A nanobody against TonB from Chromatiaceae

The surface that this nanobody covered on TonB from Chromatiaceae consisted of a long, proline-rich loop and the neighboring β-strands. All structures and binding effects described here were inferred by computation, and none was observed in an experiment.

Target sequence: MHAGTTPSKRTESRTEQTGVDRPARPIAGNPPPRYPRRARRQGVEGRVLIRVVVGADGRVGATTLIESSGHRLLDDAALRAVARWRFAPAWQAGRAVAAQLTVPVIFRLESG

Starting nanobody: EVQLVESGGGLVQAGGSLRLSCAASGFTLSLADVYWYRQAPGKEREWVAAITVTGSTFYADSVKGRFTISRDNSKNTVYLQMNSLKPEDTAVYYCNVLVVRPSSPPKDYWGQGTQVTVSS

Predicted starting complex, target first:
């Protein structure tokens, strides 16, 4: 049989959760981000969205700021905390695999 | 408080369809990735699908092509459309969110679950 000349579609989702049996999840013991004192005093709130690459060993590889809160203090606090987190890794076909997830960190001054 | 309520389960013949809903109160679902899990009798809870904050969707291999997760932010609700149902899909289905806030450990919230039974 002659090999086809049609290029194979690249599997762009190998590092994503497509097709996994179990997604990556942060462990319960991870320290939370700190609300920066200056931001709290000034009433600054926001949401930081961080894309996290989690290795098969459950460690954080790359972190990428997908959406800034609009406030550097909040963004930095979220990135610093999440960069040190540990995860239960994703699983596919009976093996731990690398995967990505989005971690939303919500800075809100709660009144209740 | 954060509460998640699943609905839409029931008894359906193999090959049939159901749409599950996960409605939230005390939390805006667009702020978190939302997951569906299921648990059959005598088995561990297993992941089924996820929709991310940015709207990307992910599925377990066992349901890919048959199930579709979606979000309606105006109703603060996530859906799981289940087509081509098989007896092996019989389980209690749960929705789940992980909430990350400063000065508190990340916390998983789960709904009470909704039963799906697929007869042959």
């Amino acid at each position: 049989m002659h090999a086809g000349t049609t290029p194979s579609k690249r599997t762009e989702s190998r590092t994503e959760q497509t097709g996994v049996d179990r997604p990556a999840r942060p462990i319960a013991g991870n320290p939370p981000p700190r609300y920066p004192r200056r931001a709290r005093r000034q009433g600054v709130e926001g949401r930081v969205l961080i894309r996290v690459v989690v290795g098969a060993d459950g460690r954080v590889g790359a972190t990428t700021l997908i959406e800034s809160s609009g406030h550097r203090l909040l963004d930095d606090a979220a990135l610093r905390a999440v960069a040190r987190w540990r995860f239960a890794p994703a699983w596919q076909a009976g093996r731990a695999v690398a995967a990505q997830l989005t971690v939303p960190v919500i800075f809100r001054l709660e009144s209740g | 408080e954060v509460q998640l309520v699943e609905s839409g389960g029931g008894l359906v013949q193999a090959g049939g369809s159901l749409r599950l809903s996960c409605a939230a109160s005390g939390f805006t679902l667009s702020l978190a990735d939302v997951y569906w899990y299921r648990q059959a009798p005598g088995k561990e809870r297993e992941w089924v699908a996820a929709i991310t904050v940015t709207g990307s969707t992910f599925y377990a291999d066992s349901v890919k092509g048959r199930f579709t997760i979606s979000r309606d932010n105006s109703k603060n609700t996530v859906y799981l459309q289940m087509n081509s149902l098989k007896p092996e899909d019989t389980a209690v289905y749960y929705c789940n969110v992980l909430v990350v806030r400063p000065s508190s450990p990340p916390k998983d919230y789960w709904g009470q679950g909704t039963q799906v039974t697929v007869s042959s």

Residues are numbered sequentially along each chain, without an antibody numbering scheme. Mutations always refer to the binder. Each candidate was built on, and compared with, the best design so far, called the reference.

The first candidate carried N96Y, at a CDR3 asparagine that hydrogen-bonded to target R25. It was flagged as probably indistinguishable from the reference. The pose shifted, and the tyrosine packed on target P23 while binder W47 lost that proline, so one set of contacts may simply have replaced another.

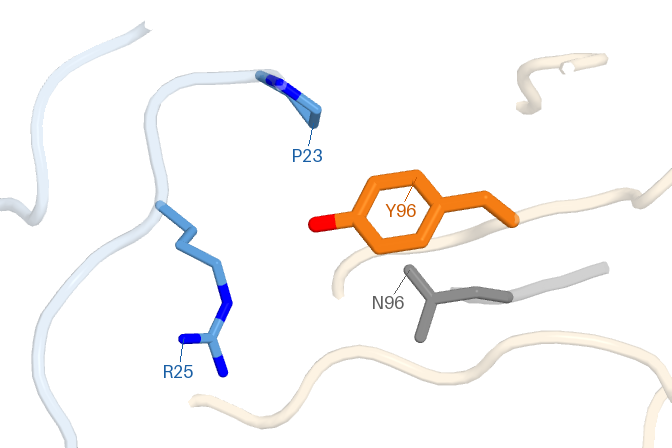
N96Y near target P23 and R25, with the old side chain in gray, the new one in orange and target residues in blue. Dashes in these pictures mark polar contacts in a single prediction; only those that persist from model to model count as bonds in the text.

S103L altered a CDR3 serine whose backbone hydrogen-bonded to that of target P33. When modeled, it appeared to impair binding, and no reliable pose emerged. Leucine can form the same backbone bond, so its larger, nonpolar side chain may have been poorly accommodated.

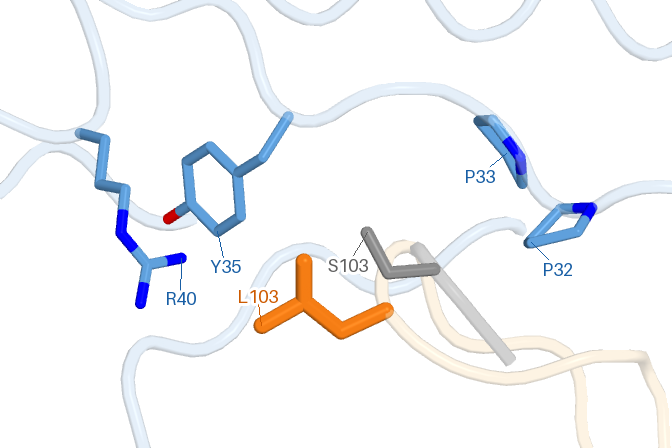
S103L with target P32, P33, Y35 and R40.

V100F replaced a CDR3 valine that lay against target P33, W85, V103 and V105 and paired its backbone with target I106. The predicted effect on binding was neutral. The phenylalanine rested on target P26 and W85 in a shifted pose, without the backbone pairing, which suggested that the ring needed a rearrangement to fit.

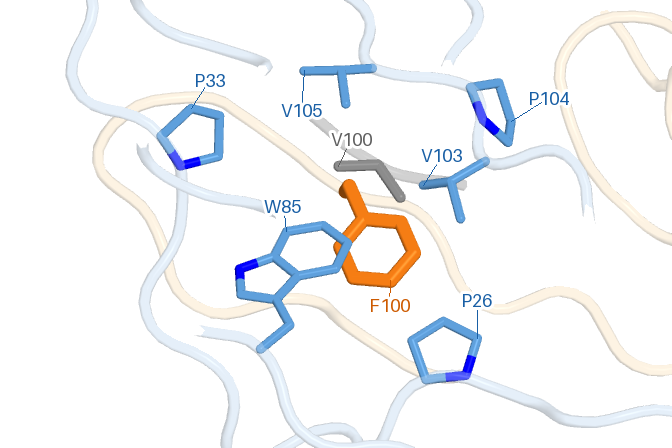
V100F among target P26, P33, W85, V103, P104 and V105.

S30E changed a CDR1 serine that had no steady contact with the target. Binding was probably no different from that of the reference. The glutamate only grazed target R47, forming no salt bridge, and as the pose moved, binder V100 lost its hold on target V105 and I106.

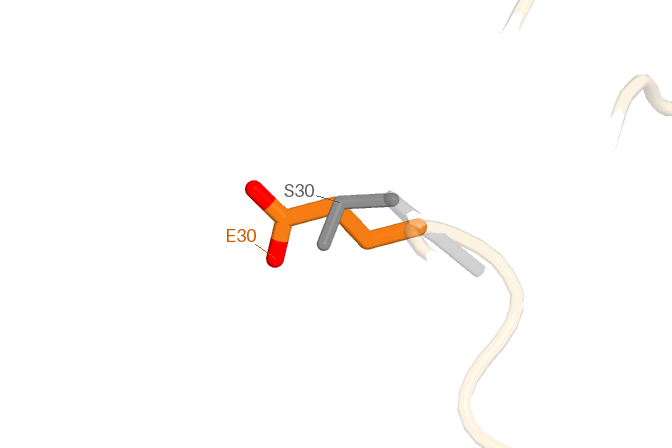
S30E, with no target residue near enough to be drawn.

F27L/Y35E combined two CDR1 mutations, where F27 had brushed target I106 and binder Y35 had packed on target P23. In the model, the pair appeared to impair binding severely, leaving no dependable pose. A carboxylate is a poor substitute for a ring against proline, although F27L could also have disturbed the shape of CDR1.

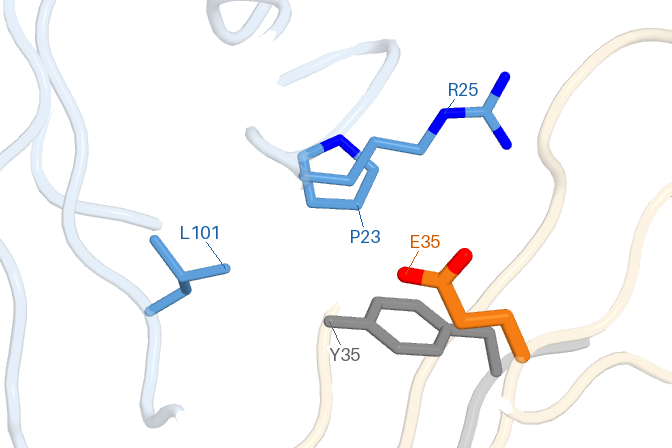
Y35E beside target P23, R25 and L101.

D33F/Y35F changed the same tyrosine together with a CDR1 aspartate that rested against target T102. The combination was predicted to be highly detrimental, and the binder could not be placed with confidence. Either the bulky ring at position 33 or the missing hydroxyl at 35 might have been responsible.

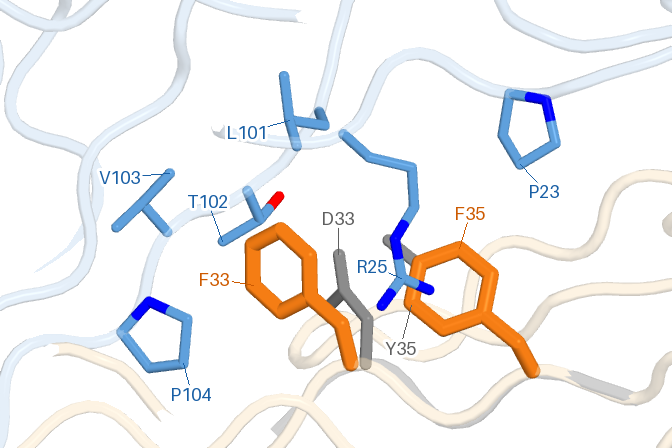
D33F/Y35F laid onto the earlier design's pose, with target P23, R25, L101 and T102 to P104.

L98Y/D108W altered two CDR3 residues, a leucine lying on target P26 and an aspartate salt-bridged to target R25. The candidate probably bound about as well as the reference. Y98 packed on target P26 and W85 and hydrogen-bonded to the backbone of target I27, while W108 covered R25 and P26 and bonded to the P26 backbone. These gains may have been offset by the loss of the salt bridge and of the bond from binder N96 to R25.

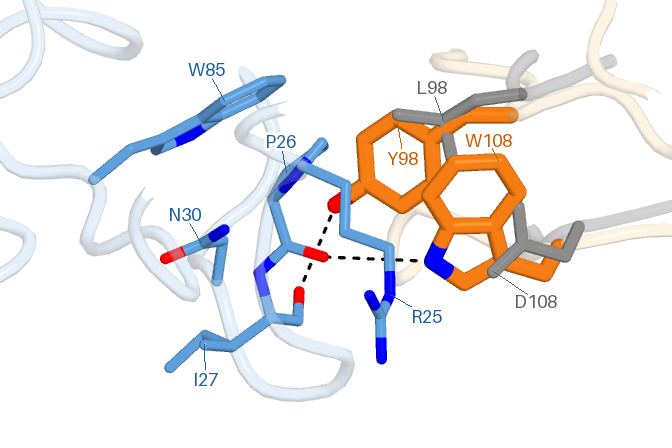
L98Y/D108W with target R25, P26, I27, N30 and W85.

S30Y returned to the unengaged CDR1 serine. In the model it appeared to leave binding unaffected. Like the glutamate, the tyrosine made only glancing contact with target R47, so added size alone seemed to offer little here.

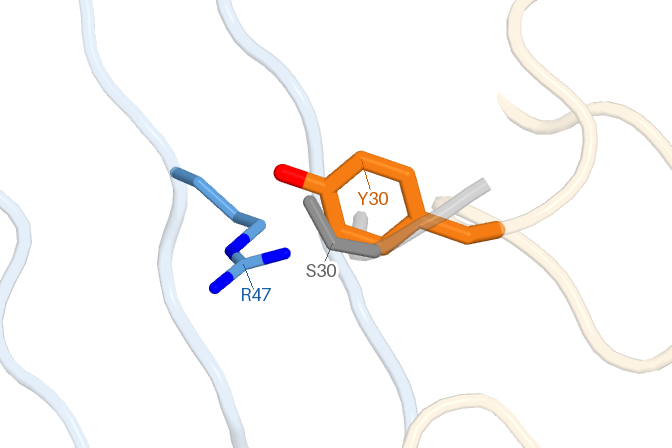
S30Y near target R47.

S30R/S103N changed that serine along with the one bonded to the backbone of target P33. The pair was predicted to be beneficial and became the reference. R30 formed a salt bridge with target E67, despite lying near the like charge of target R47, and N103 preserved the backbone bond. The salt bridge was a plausible source of the gain, but neither mutation was tested alone.

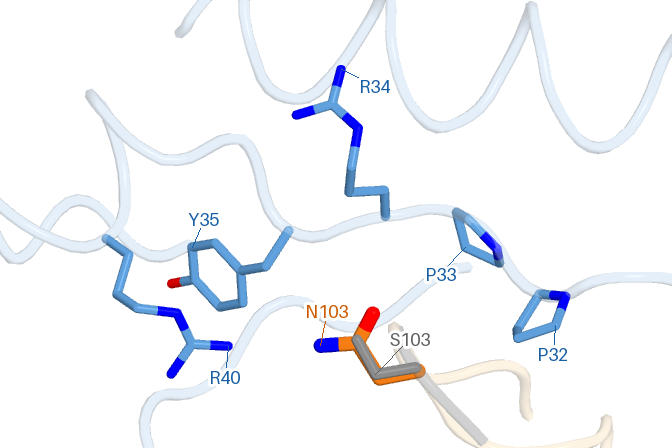
S103N beside target P32, P33, R34, Y35 and R40.

L98V shortened the leucine that packed on target P26. It was flagged as probably much looser than the reference. The valine lost the proline and scarcely reached target R25. Since both leucine and tyrosine had reached P26, the position seemed to require a side chain long enough to do so.

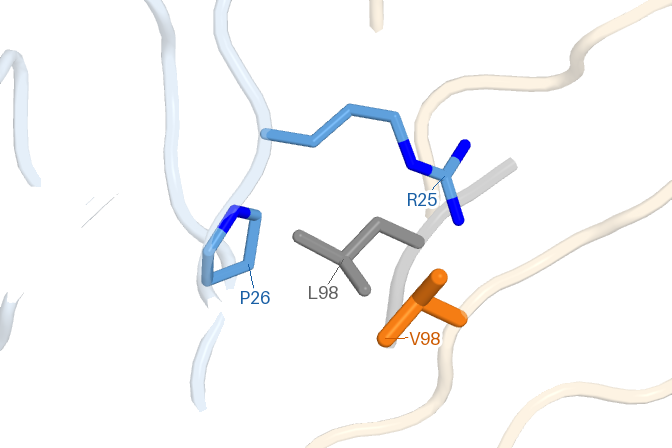
L98V with target R25 and P26.

V100F/N103S replaced the valine nestled among target P33, W85 and V105, its backbone now paired with target P104 and I106, and restored the serine beside P33. The modeled result was a large loss of binding, with no credible pose. Phenylalanine had been tolerated alongside S103 before, though with a shift, and that shift may have been incompatible with R30. The reversal at 103 could also have contributed.

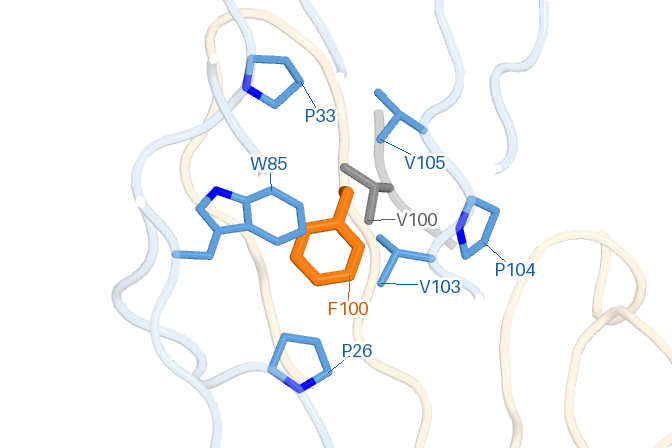
V100F in the site formed by target P26, P33, W85 and V103 to V105.

Y59I changed a CDR2 tyrosine that by then only skimmed target V20. The predicted effect was detrimental. The isoleucine made no steady target contact, but so small a change at the interface did not explain the result.

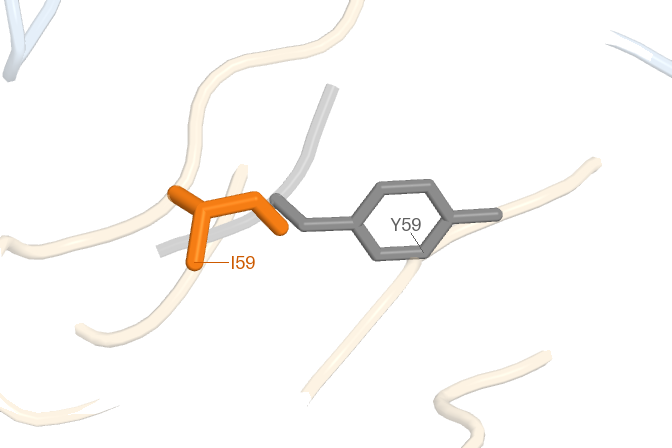
Y59I, with no target residue within drawing range.

D108F replaced the aspartate that paired with target R25. The candidate was probably much tighter than the reference, and took its place. The phenylalanine packed on target R25 and P26. An aromatic face can lie against both an arginine side chain and a proline ring, which was apparently worth more than the salt bridge. Tryptophan had covered the same residues without a net gain, but it was larger and had been accompanied by L98Y.

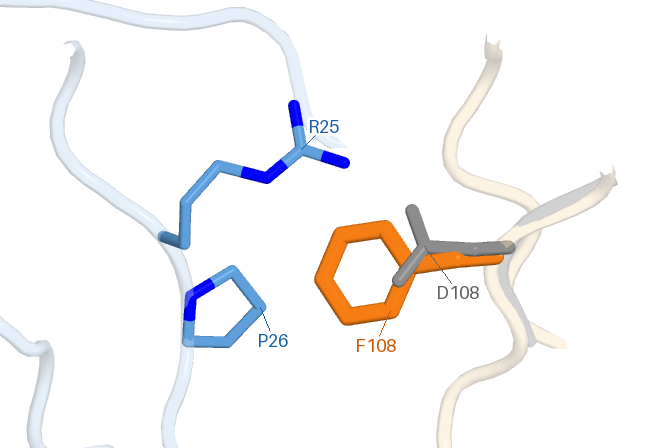
D108F against target R25 and P26.

R30W removed the arginine that sat near target R47 and bridged to target E67. When modeled, it appeared to weaken binding greatly. The tryptophan found no lasting partner. Together with the neutral glutamate and tyrosine substitutions, this suggested that the position contributed through a positive charge able to reach E67.

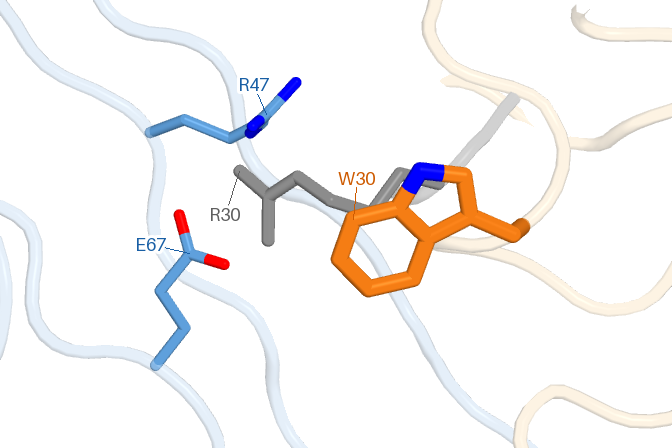
R30W near target R47 and E67.

L31I altered a CDR1 leucine that packed on target R47 and L49. It was predicted to benefit binding and was carried forward. The isoleucine kept those contacts and added target P104 and I106, while the backbone of binder D61 gained a hydrogen bond to target D21. Branching closer to the backbone probably fitted the surface of the strands better at the same side-chain size.

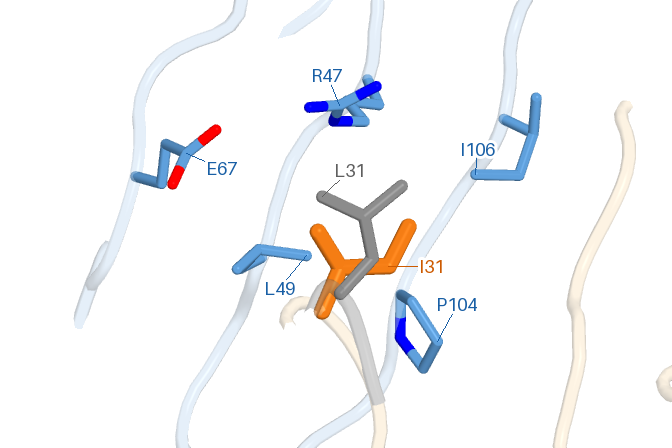
L31I among target R47, L49, E67, P104 and I106.

D33M replaced the aspartate that now hydrogen-bonded to both the side chain and the backbone of target T102. It was flagged as probably far looser than the reference. The methionine lay on target P23 and L101 instead, and the pose shifted, breaking the salt bridge from binder R30, the contact of I31 with target L49 and the new D61 bond. The short polar side chain had probably helped hold the binder in register, consistent with the earlier loss on D33F/Y35F.

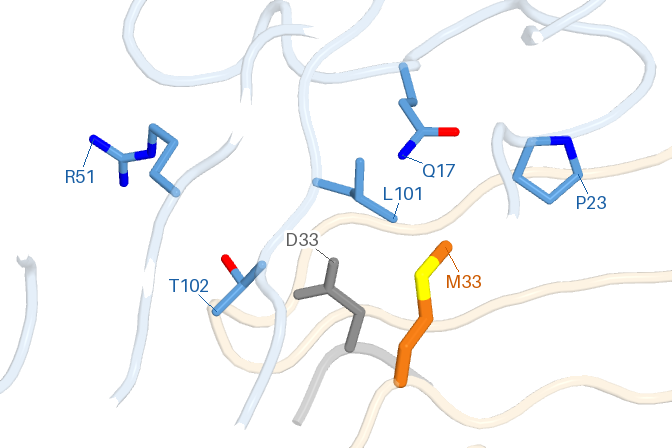
D33M with target Q17, P23, R51, L101 and T102.

The best design overall was the L31I candidate, which carried S30R/L31I/S103N/D108F relative to the start. It was predicted to bind far better than the starting nanobody, and its interface was modeled with confidence.

Final nanobody: EVQLVESGGGLVQAGGSLRLSCAASGFTLRIADVYWYRQAPGKEREWVAAITVTGSTFYADSVKGRFTISRDNSKNTVYLQMNSLKPEDTAVYYCNVLVVRPNSPPKFYWGQGTQVTVSS

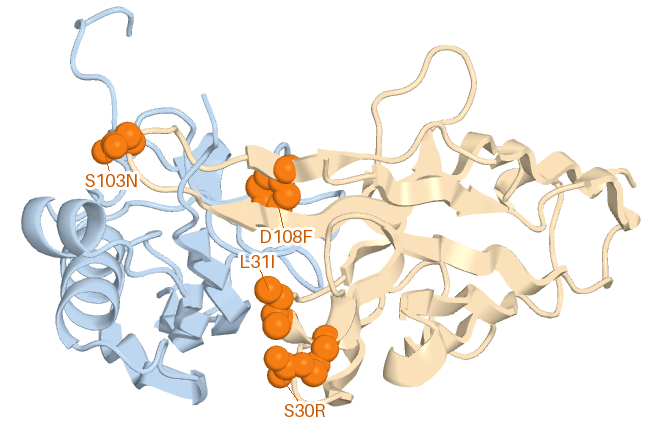
The whole final complex, with the target in pale blue, the binder in pale orange and the side chains that differ from the start as orange spheres.

Along the target's proline-rich loop, the predictions favored broad nonpolar contact: phenylalanine at binder position 108 over target R25 and P26, a residue with the reach of leucine at 98, and the retained Y35 and W47 against target P23. On the strands they favored a positive charge at binder position 30 for target E67, isoleucine at 31 for the patch around target L49 and I106, and aspartate at 33 for target T102. Between these regions, a compact valine at 100 filled the site beside target W85 while pairing with the strand backbone, and a small polar residue at 103 was compatible with the backbone bond to target P33.

The predictions disfavored large nonpolar residues at 33, leucine at 103, valine at 98, isoleucine at 59 and tryptophan in place of R30. Phenylalanine at 100 brought no gain in either setting, and both candidates that altered binder Y35 fared much worse, although each carried another mutation. Overall, the modeled interface favored closer packing that left the pose and its polar anchors at target E67 and T102 in place.